User: The target is an ASCH domain-containing protein from Rhizobiaceae, and the chain here may be only one domain of it.
Target sequence: MTQEIGLAEQFIPLINAGVKTATVRMGRRRYEIGPAELVTRKTRIPIMIEHVSFRQFSELTEQDAKLDGFAHRDELLQTLQTFYPSIELSSPVTIVRFIRV
The binder is a nanobody, numbered sequentially along its chain.
Starting binder sequence: QVQLVESGGALVQPGGSLRLSCAASGFTDSPFIVRWYRQAPGKEREWVAGMILFLGLTSYEDSVKGRFTISRDDARNTVYLQMNSLKPEDTAVYYCNVISGGNYWGQGTQVTVSS

In silico complex, binder last:
């Protein structure tokens, strides 16, 4: 059974451009190293999960932002606040690193 | 075929202003993220300003905040960087970067701030 990771359709161009190789999800979410799919309402992109880590929202770094396809930390944080309006500084987040297959 | 062409770089005195332009052509998709980077001699290329279009989000590197403004003209398919209160440390080659179905870079335009 292949794991699925939700993705807003608007981020597919970052995946296609090769600049997005990680995704940040609100909560401590369980993912296993191995096959998965990035899933939108219209598209499925096969990936291989290579690393899973956990932080608090306030602990996200410049490197976390760059792997997620952003130029710096503020872009990542503001984007997450847009998608997760209830997110707080202490909220747990899961960082999933992947490659395309 | 996709092209990004920067223009507007010049030699200016400290305290002066410049507007850089990045003309985009050959894109089949609408731009999703537009950015300006700069590279001073002997330094790594650094991010200056960005615009995430579908979020309506603009952001700036701390040293340029309040002095530089990124904007876009959809009708002309052109991105701008308005640079005010220029300082010698703003001297660099400025690059346009567009994410739209791919990751595209312009060739750069030289800005020199010197008396």
């Amino acid at each position: 059974m292949t794991q699925e990771i939700g993705l807003a359709e608007q981020f597919i161009p970052l995946i296609n451009a090769g600049v997005k190789t990680a995704t940040v999800r609100m909560g401590r979410r369980r993912y296993e190293i191995g096959p998965a799919e990035l899933v939108t309402r219209k598209t499925r992109i096969p990936i291989m999960i290579e690393h899973v880590s956990f932080r608090q929202f306030s602990e996200l770094t410049e490197q976390d932002a760059k792997l997620d396809g952003f130029a710096h930390r503020d872009e990542l944080l503001q984007t997450l606040q847009t998608f997760y309006p209830s997110i707080e500084l202490s909220s747990p987040v899961t960082i999933v690193r992947f490659i395309r297959v | 075929q996709v092209q990004l062409v920067e223009s507007g770089g010049a030699l200016v005195q400290p305290g002066g202003s410049l507007r850089l332009s990045c003309a985009a052509s050959g894109f089949t998709d609408s731009p999703f993220i537009v950015r300006w980077y700069r590279q001073a001699p002997g330094k790594e290329r650094e991010w200056v300003a960005g615009m995430i279009l579908f979020l309506g989000l603009t952001s700036y590197e701390d040293s340029v905040k309040g002095r530089f403004t990124i904007s876009r003209d959809d009708a002309r398919n052109t991105v701008y960087l308005q640079m005010n209160s220029l300082k010698p440390e703003d001297t660099a080659v400025y690059y346009c970067n567009v994410i739209s179905g791919g990751n595209y870079w312009g060739q750069g335009t030289q800005v020199t701030v010197s008396s």
Which part of the target does the binder sit on?

Advisor: It sits on a mostly greasy surface built from helices and loops. The target's helices supply Q10, F11, P13, L14, N16, A17, D74, E75, Q78, T79, T82 and F83, and its loops supply V19, G69, F70, A71 and H72. The structures and the outcomes here are all computed: each outcome is a forecast of how binding shifts, and no experiment stands behind it.

User: What does the starting binder do there?

Advisor: In CDR1, F32 packs against the target's P13 and I33 against its L14. R35 hydrogen-bonds to the backbone of the target's G69, packs on A71 and forms a salt bridge with E75. In CDR2, I52 meets the target's F70 and E75, F54 meets Q10 and F11, L55 meets T79, and L57 meets Q78. I99 in CDR3 also reaches the target's L14, and W47 in the framework covers A71 and H72. This binder is the first reference.

User: Round one is F32Q/F54I/S59D, one edit in CDR1 and two in CDR2. Estimate whether it improves, impairs or maintains binding.

Advisor: It likely impairs binding, by a plain margin, so the reference stays. F32 and F54 are the binder's two aromatic contacts with the target's P13, Q10 and F11, while S59 only grazes H72 and E75. With the edits, the model no longer settles on a clear arrangement. S59D puts a negative charge near the target's acidic E75, which may repel it, but three edits came together and none can be blamed alone.

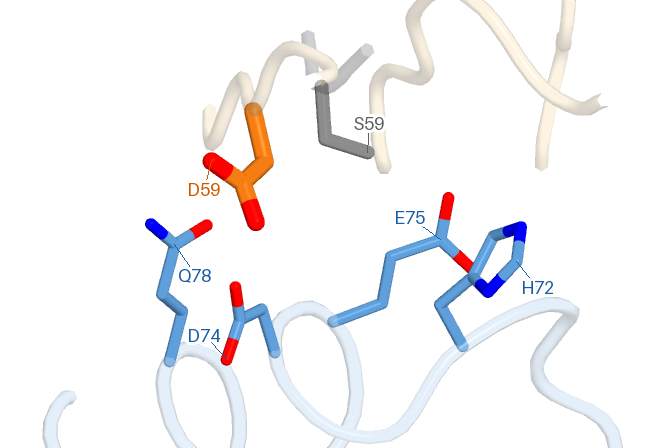
Close-up of S59D near the target's H72, D74, E75 and Q78, with the old side chain gray, the new one orange and the target blue. In every panel, a dashed line is a polar contact in that particular model; the text counts only contacts that most of the models share.

User: Next is a single CDR3 edit, G102I. How does it change affinity for the target?

Advisor: It probably lowers it, plainly, and the reference is unchanged. G102 makes only light contact with the target's A17. The isoleucine variant has no dependable predicted pose, so there are no new contacts to read. Isoleucine is far bulkier than glycine, and that added size may be hard to fit here.

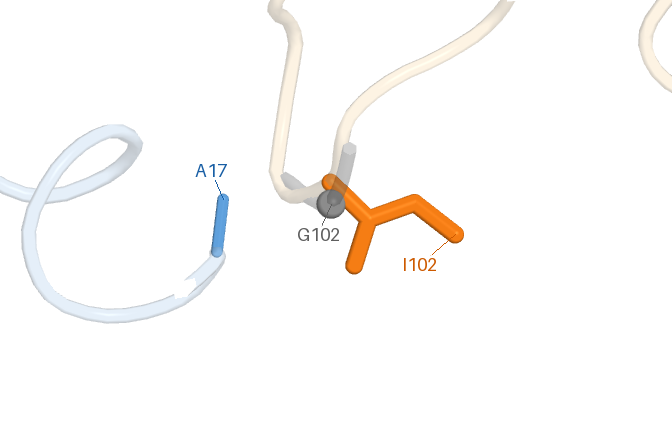
Close-up of G102I beside the target's A17.

User: Now L55I/L57I, both in CDR2. Indicate the direction of any change in binding to the target.

Advisor: Upward: binding is predicted to improve, by a plain margin, and both edits carry forward into the new reference. L55 packed on the target's T79 alone, whereas I55 packs on T79, T82 and F83. I57 keeps the contact with the target's Q78 that L57 had. The wider greasy contact at 55 may account for the gain, though the pair wasn't separated.

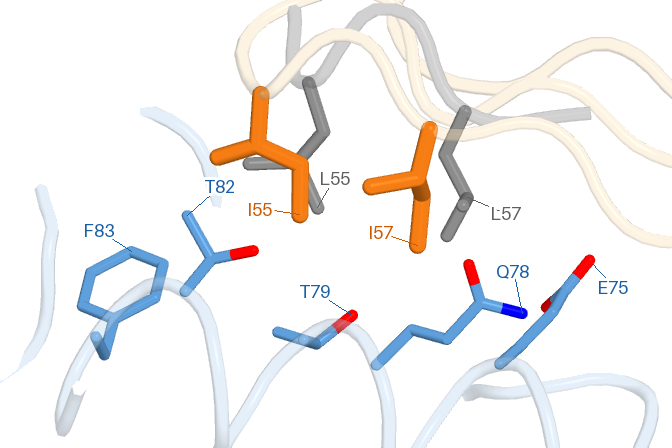
Close-up of L55I and L57I with the target's E75, Q78, T79, T82 and F83.

User: On that reference, take G50Y/G101L, one edit in CDR2 and one in CDR3. Does the variant lose affinity for the target?

Advisor: Yes, affinity is predicted to be lost, and by a large margin, so the reference holds. Both glycines sit close to the target without doing much: G50 brushes E75 and G101 brushes P13. The variant's pose can't be predicted with confidence. Two large side chains replacing glycines may crowd the interface, but the round doesn't say which matters more.

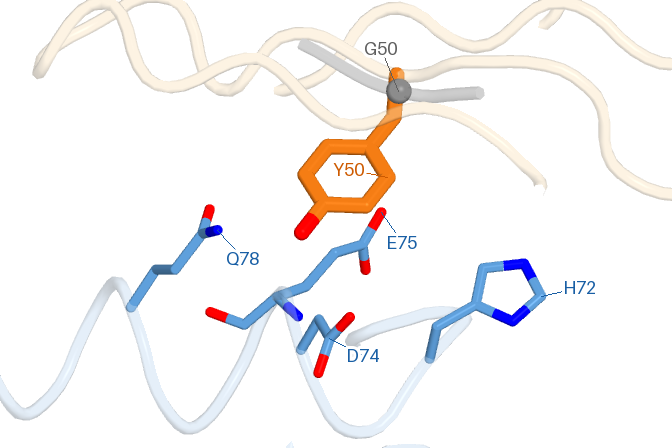
Close-up of G50Y near the target's H72, D74, E75 and Q78.

User: The next variant is F32W/I33S/F54L, two edits in CDR1 and one in CDR2. Would you keep it or drop it?

Advisor: Drop it; binding is expected to suffer, plainly. W32 actually gains contacts: it hydrogen-bonds to the backbone of the target's Q10 and packs on F11, P13, L14 and F70, where F32 in this reference only skimmed Q10. S33 gives up a faint touch on the target's L14. L54 keeps just a light touch on Q10, where F54 packed on Q10, F11 and F83, and the unedited I55 loses T79 and T82. The losses in CDR2 may outweigh the tryptophan's gains, but the three edits can't be separated here.

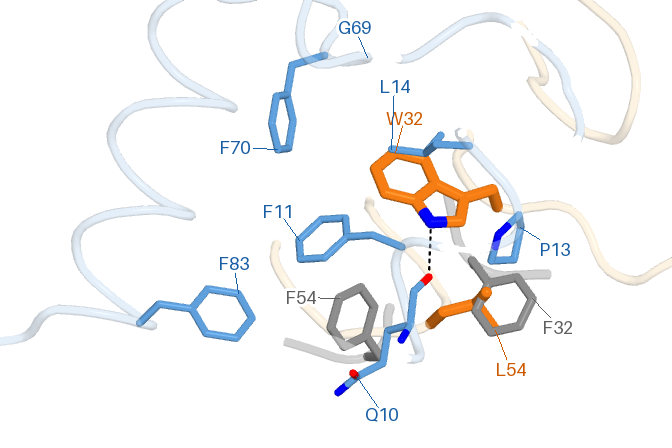
Close-up of F32W and F54L with the target's Q10, F11, P13, L14, G69, F70 and F83.

User: Consider R35L/I99F/N103D, one edit in CDR1 and two in CDR3. Does it improve, impair or maintain binding?

Advisor: It likely impairs binding severely, so the reference stays put. R35 gives the binder its hydrogen bond to the target's G69 backbone, its packing on A71 and its salt bridge with E75. I99 packs on the target's L14, and N103 lightly touches A17 and V19. No trustworthy pose emerges for the variant. Leucine can't replace arginine's charge or its hydrogen bond, which is a likely contributor, though the other two edits may share the cost.

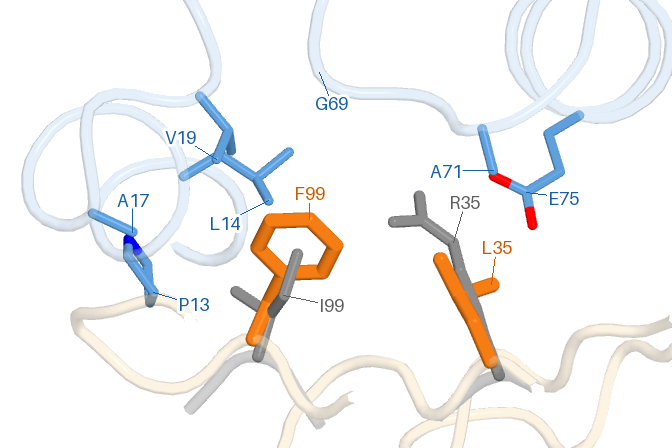
R35L and I99F laid onto the earlier design's pose, with the target's P13, L14, A17, V19, G69, A71 and E75.

User: Back to one position in CDR3, with G102Y. How does this edit change affinity?

Advisor: It probably leaves it about unchanged, and the reference is not replaced. In this reference G102 has no lasting contact with the target, and Y102 adds only a light one to A17. So little new contact fits with so little predicted effect.

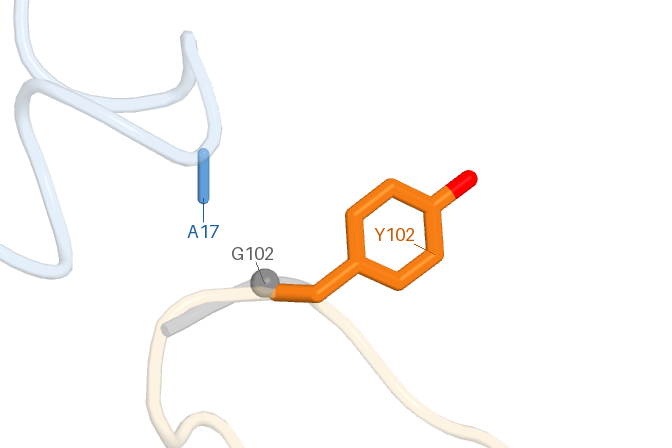
Close-up of G102Y beside the target's A17.

User: I52N/F54S changes two CDR2 residues. Which way does binding move?

Advisor: Downward: binding is predicted to deteriorate by a large margin, and the reference remains. I52 packs on the target's F70 and E75, and F54 on Q10, F11 and F83. Neither replacement has a reliably placed contact. Both edits swap a greasy side chain for a small polar one, which probably suits this greasy patch poorly, but their shares of the loss are unknown.

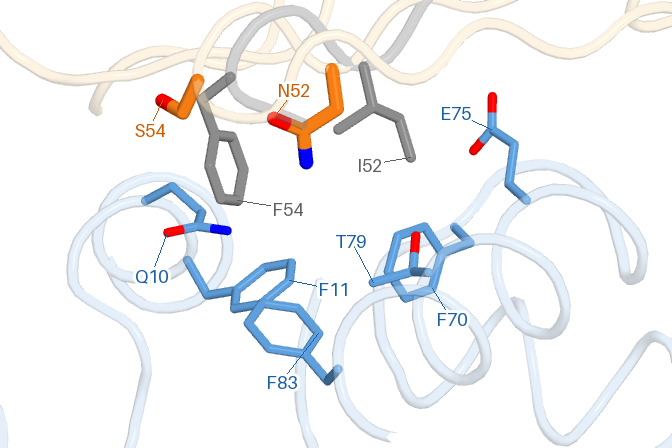
Close-up of I52N and F54S with the target's Q10, F11, F70, E75, T79 and F83.

User: What about R35I/F54Y, with one edit in CDR1 and one in CDR2? Does this variant lose affinity?

Advisor: Yes, a large loss is predicted, so neither edit is carried forward. R35 holds the target's G69 backbone, A71 and E75, while F54 packs on Q10, F11 and F83. The variant's pose is too uncertain to show what replaces them. Isoleucine has no charge to pair with the target's E75, which may explain part of the drop. Tyrosine stays aromatic, and its own effect can't be read from this round.

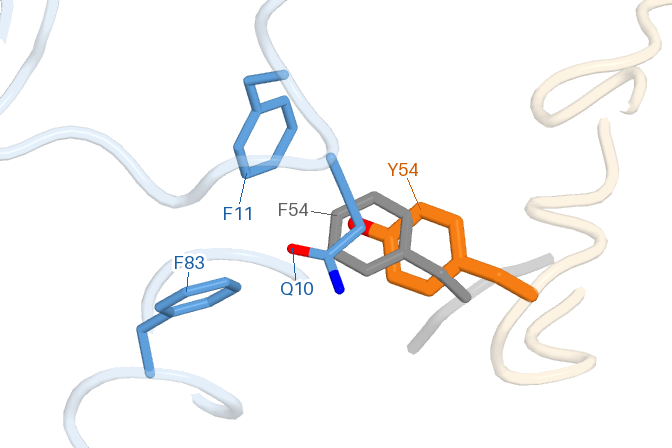
F54Y laid onto the earlier design's pose, with the target's Q10, F11 and F83.

User: Here is R35Q/S59N/G102S, spread over all three CDRs. Keep it or drop it?

Advisor: Drop it; binding is predicted to suffer badly, and the reference is untouched. Before the edits, R35 makes its hydrogen bond, packing and salt bridge, S59 skims the target's E75 and Q78, and G102 has no steady contact. None of the new side chains can be placed confidently. Glutamine is polar but uncharged, so it can't keep the salt bridge to the target's E75. That is a plausible factor, not an isolated cause.

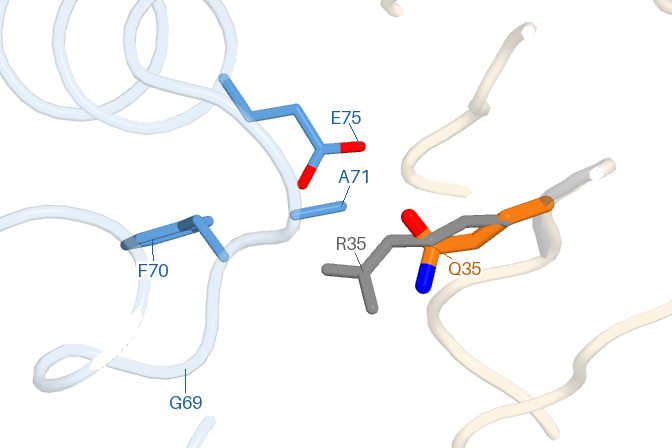
R35Q laid onto the earlier design's pose, with the target's G69, F70, A71 and E75.

User: I55F/I57L returns to the CDR2 pair. Estimate its effect on binding.

Advisor: It likely impairs binding by a large margin, so both isoleucines stay. I55 packs on the target's T79, T82 and F83, and I57 packs on Q78. The variant yields no firm pose. Phenylalanine is larger and may not fit where I55 does, but this round alone can't separate it from I57L.

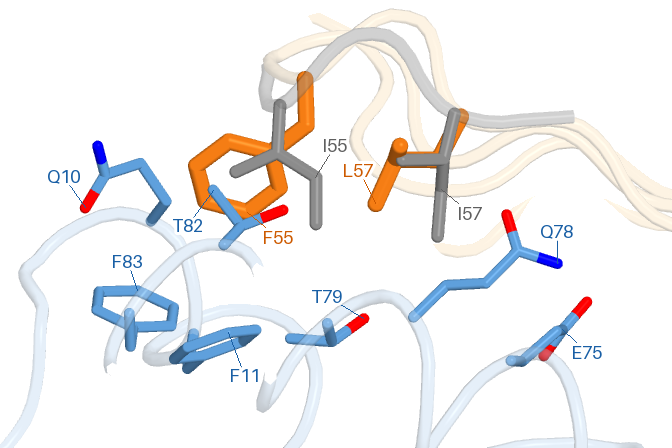
Close-up of I55F and I57L with the target's Q10, F11, E75, Q78, T79, T82 and F83.

User: Then take I55F on its own. How does it change affinity?

Advisor: It probably lowers it, again by a large margin, and the reference keeps I55. The same contacts with the target's T79, T82 and F83 are at stake, and again no pose can be trusted. This isolates the phenylalanine: it is enough to cause a large predicted loss without I57L. Its extra bulk is the likeliest reason.

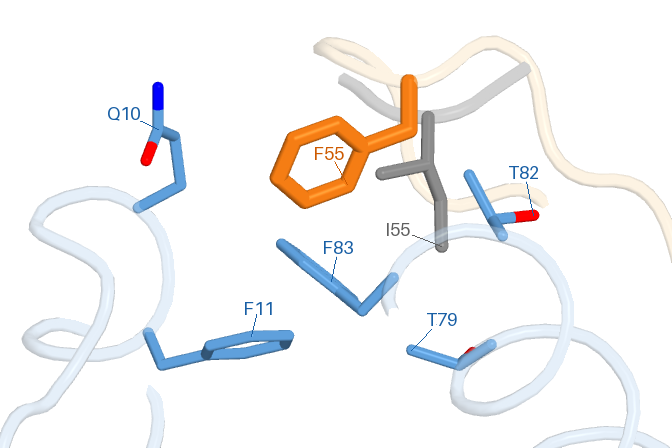
Close-up of I55F with the target's Q10, F11, T79, T82 and F83.

User: I33S is a single edit in CDR1. Indicate the direction of any change.

Advisor: Upward: binding is predicted to improve by a large margin, and I33S joins the reference. I33 only grazed the target's L14, and S33 has no steady contact with the target at all. Meanwhile the neighboring F32 now packs on L14. The smaller serine may let F32 settle better, though the contacts only partly explain so large a gain. Since serine helps alone, the earlier loss with F32W and F54L more likely traces to those edits or to the combination.

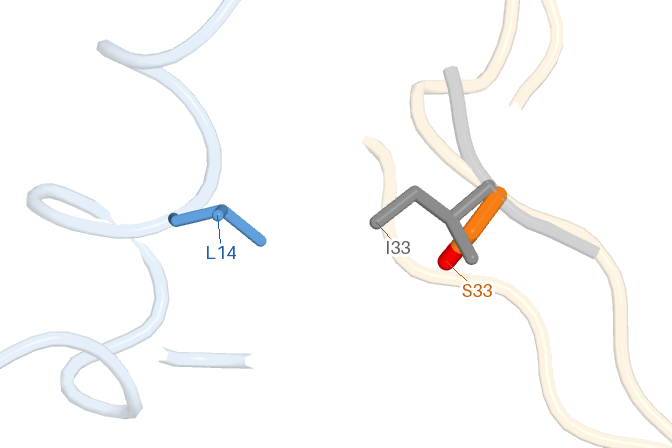
Close-up of I33S beside the target's L14.

User: S30P is also in CDR1. Does this variant lose affinity for the target?

Advisor: No, affinity is predicted to be preserved, with no real shift, so the reference keeps S30. S30 has no steady contact with the target, and P30 only brushes P13. The position seems to lie at the margin of the interface, which would explain why the change matters little.

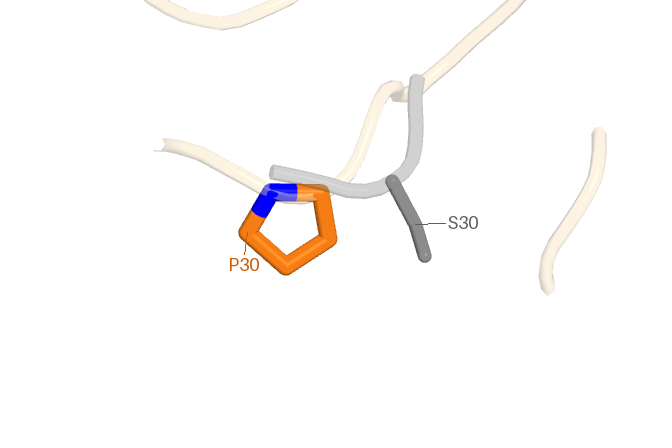
Close-up of S30P, with no target residue close enough to be drawn.

User: Now R35S/I52T/I57T, one edit in CDR1 and two in CDR2. Would you keep it?

Advisor: Drop it; binding is predicted to be plainly worse. In this reference R35 packs on the target's A71 and pairs with E75, but S35 only skims both. T52 has light contact with the target's F70, E75 and T79 where I52 packed on F70 and E75. T57 trades packing on Q78 for a hydrogen bond to it. Elsewhere, Y37 gains a hydrogen bond to the backbone of A71 and I99 packs on A71, while W47 loses A71 and I55 loses T82. The new polar contacts apparently don't repay the lost packing and charge pairing, though no single edit is isolated.

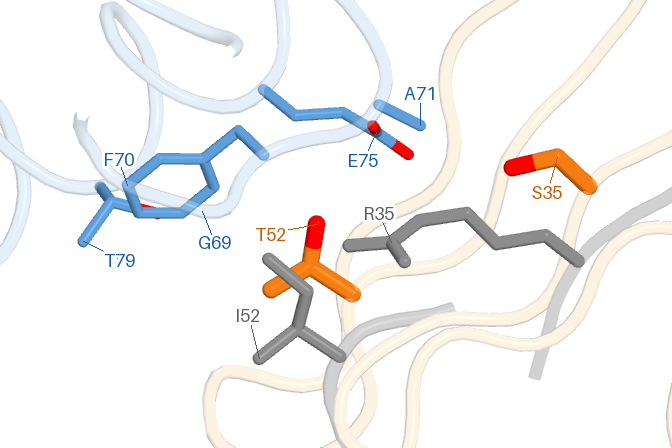
Close-up of R35S and I52T with the target's G69, F70, A71, E75 and T79.

User: F32W/G50H/F54Y puts one edit in CDR1 and two in CDR2. Does it improve, impair or maintain binding?

Advisor: It likely impairs binding by a large margin, so the reference is retained. F32 now packs on the target's Q10, F11 and L14, F54 on Q10, F11 and F83, and G50 only grazes E75. The variant's pose is unresolved. Two of the edits keep an aromatic ring, so losing aromaticity can't be the reason. The added size, including histidine in place of glycine, may be, but the round can't assign it.

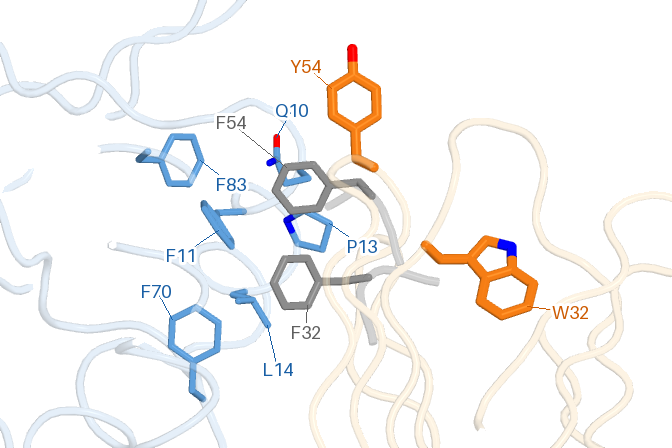
Close-up of F32W and F54Y with the target's Q10, F11, P13, L14, F70 and F83.

User: F32Y/G101M/G102F pairs a CDR1 edit with two in CDR3. How does affinity change?

Advisor: It probably falls, by a plain margin, and the reference stands. Y32 still packs well, on the target's F11, P13 and L14, though it gives up Q10. M101 touches N16 and A17 lightly but loses the faint touch on P13 that G101 had. F102, like G102, merely brushes A17. These modest contact changes don't clearly explain the loss, and the edits weren't tested apart.

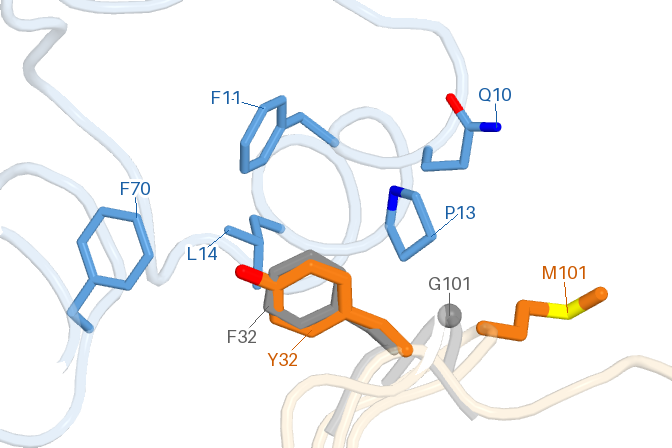
Close-up of F32Y and G101M with the target's Q10, F11, P13, L14 and F70.

User: I52V/I55L/S59A makes three CDR2 edits. Which direction does binding take?

Advisor: Upward: a plain improvement is predicted, and all three edits enter the reference. V52 still packs on the target's F70 and E75. L55 keeps T79 and F83 but drops T82, and A59 lightly touches D74, E75 and Q78. I57 adds packing on T79, and the backbone of T58 hydrogen-bonds to Q78. R35 loses its salt bridge with E75, so the gain comes despite that. The added contacts around the target's Q78 and T79 may help, but credit belongs to the set.

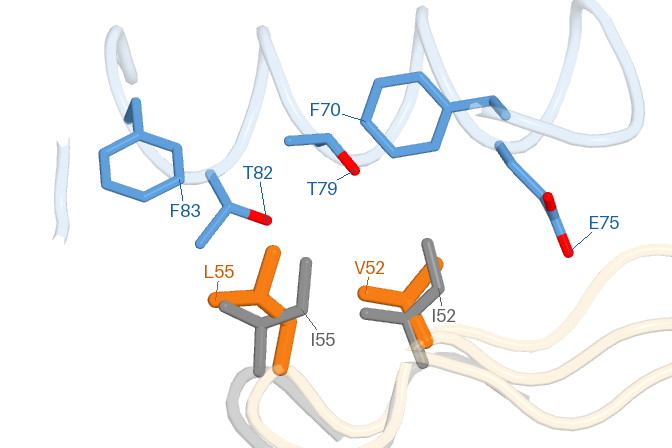
Close-up of I52V and I55L with the target's F70, E75, T79, T82 and F83.

User: M51H is a single CDR2 edit. Does the variant lose affinity?

Advisor: Yes, a large loss is predicted, and M51 stays. M51 barely meets the target's E75, and the histidine variant has no well-defined pose. So slight a contact doesn't explain so large a drop, and the cause remains open.

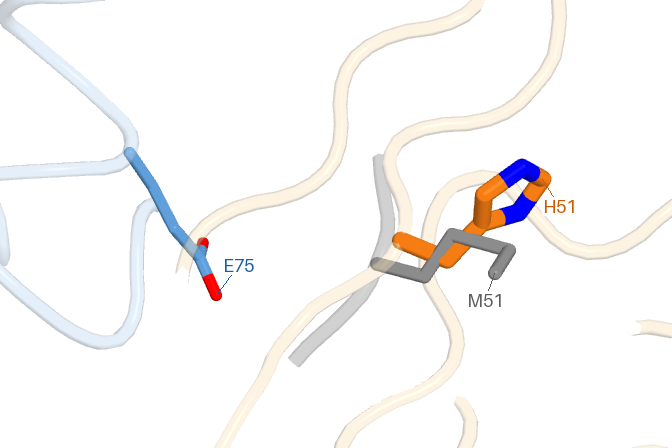
Close-up of M51H beside the target's E75.

User: Which design comes out best overall?

Advisor: The reference with I52V/I55L/S59A is the best, and it is predicted to bind far better than the starting binder. Its net changes from the start are I33S, I52V, L57I and S59A, because position 55 went from leucine to isoleucine and back.
Best binder sequence: QVQLVESGGALVQPGGSLRLSCAASGFTDSPFSVRWYRQAPGKEREWVAGMVLFLGITAYEDSVKGRFTISRDDARNTVYLQMNSLKPEDTAVYYCNVISGGNYWGQGTQVTVSS

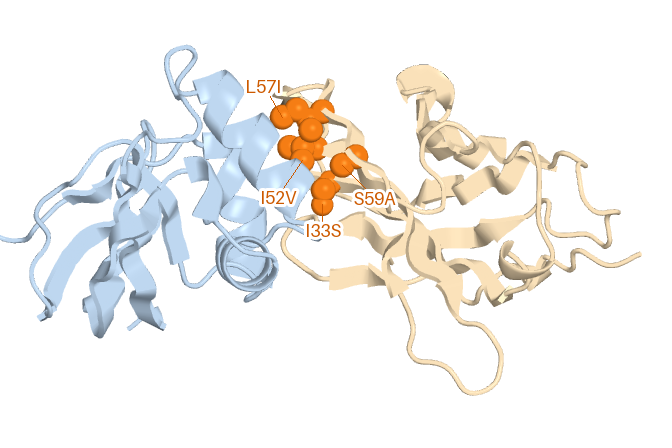
The whole final complex, with the target pale blue, the binder pale orange and the side chains that differ from the start as orange spheres.

User: So what does this target want from a binder?

Advisor: The predictions favor a greasy core with a few well-placed polar contacts. At 32 and 54 they favor phenylalanine: F32 packs on the target's F11, P13, L14 and F70, and F54 on Q10, F11 and F83. Every replacement tried at either position came in a losing set, including other aromatics, though none was tested alone.

Around the target's Q78, T79 and F83, medium-sized greasy side chains do best. Leucine and isoleucine both work at 55, while phenylalanine there is costly even alone. Isoleucine at 57 appears in both winning CDR2 backgrounds. At 52, valine or isoleucine packs on the target's F70 and E75, and the sets with polar replacements lost.

Keep R35, which in the final model packs on the target's A71 and hydrogen-bonds to the backbone of G69. Its salt bridge to E75 seems dispensable, since the best design lacks it, but every set that replaced R35 lost. W47 and I99 also support the interface, on the target's A71 and H72 and on its L14, while K65 pairs its charge with D74.

Small is favored at 33, where serine alone brings a large gain. Alanine at 59 belongs to a winning set, whereas sets with aspartate or asparagine there lost. Be wary of bulk at G50 and G101, where the evidence is only from combined edits. G102 is less clear, since isoleucine alone hurt in the starting binder but tyrosine was neutral in a later one. Leave M51 alone, even though its contacts don't show why.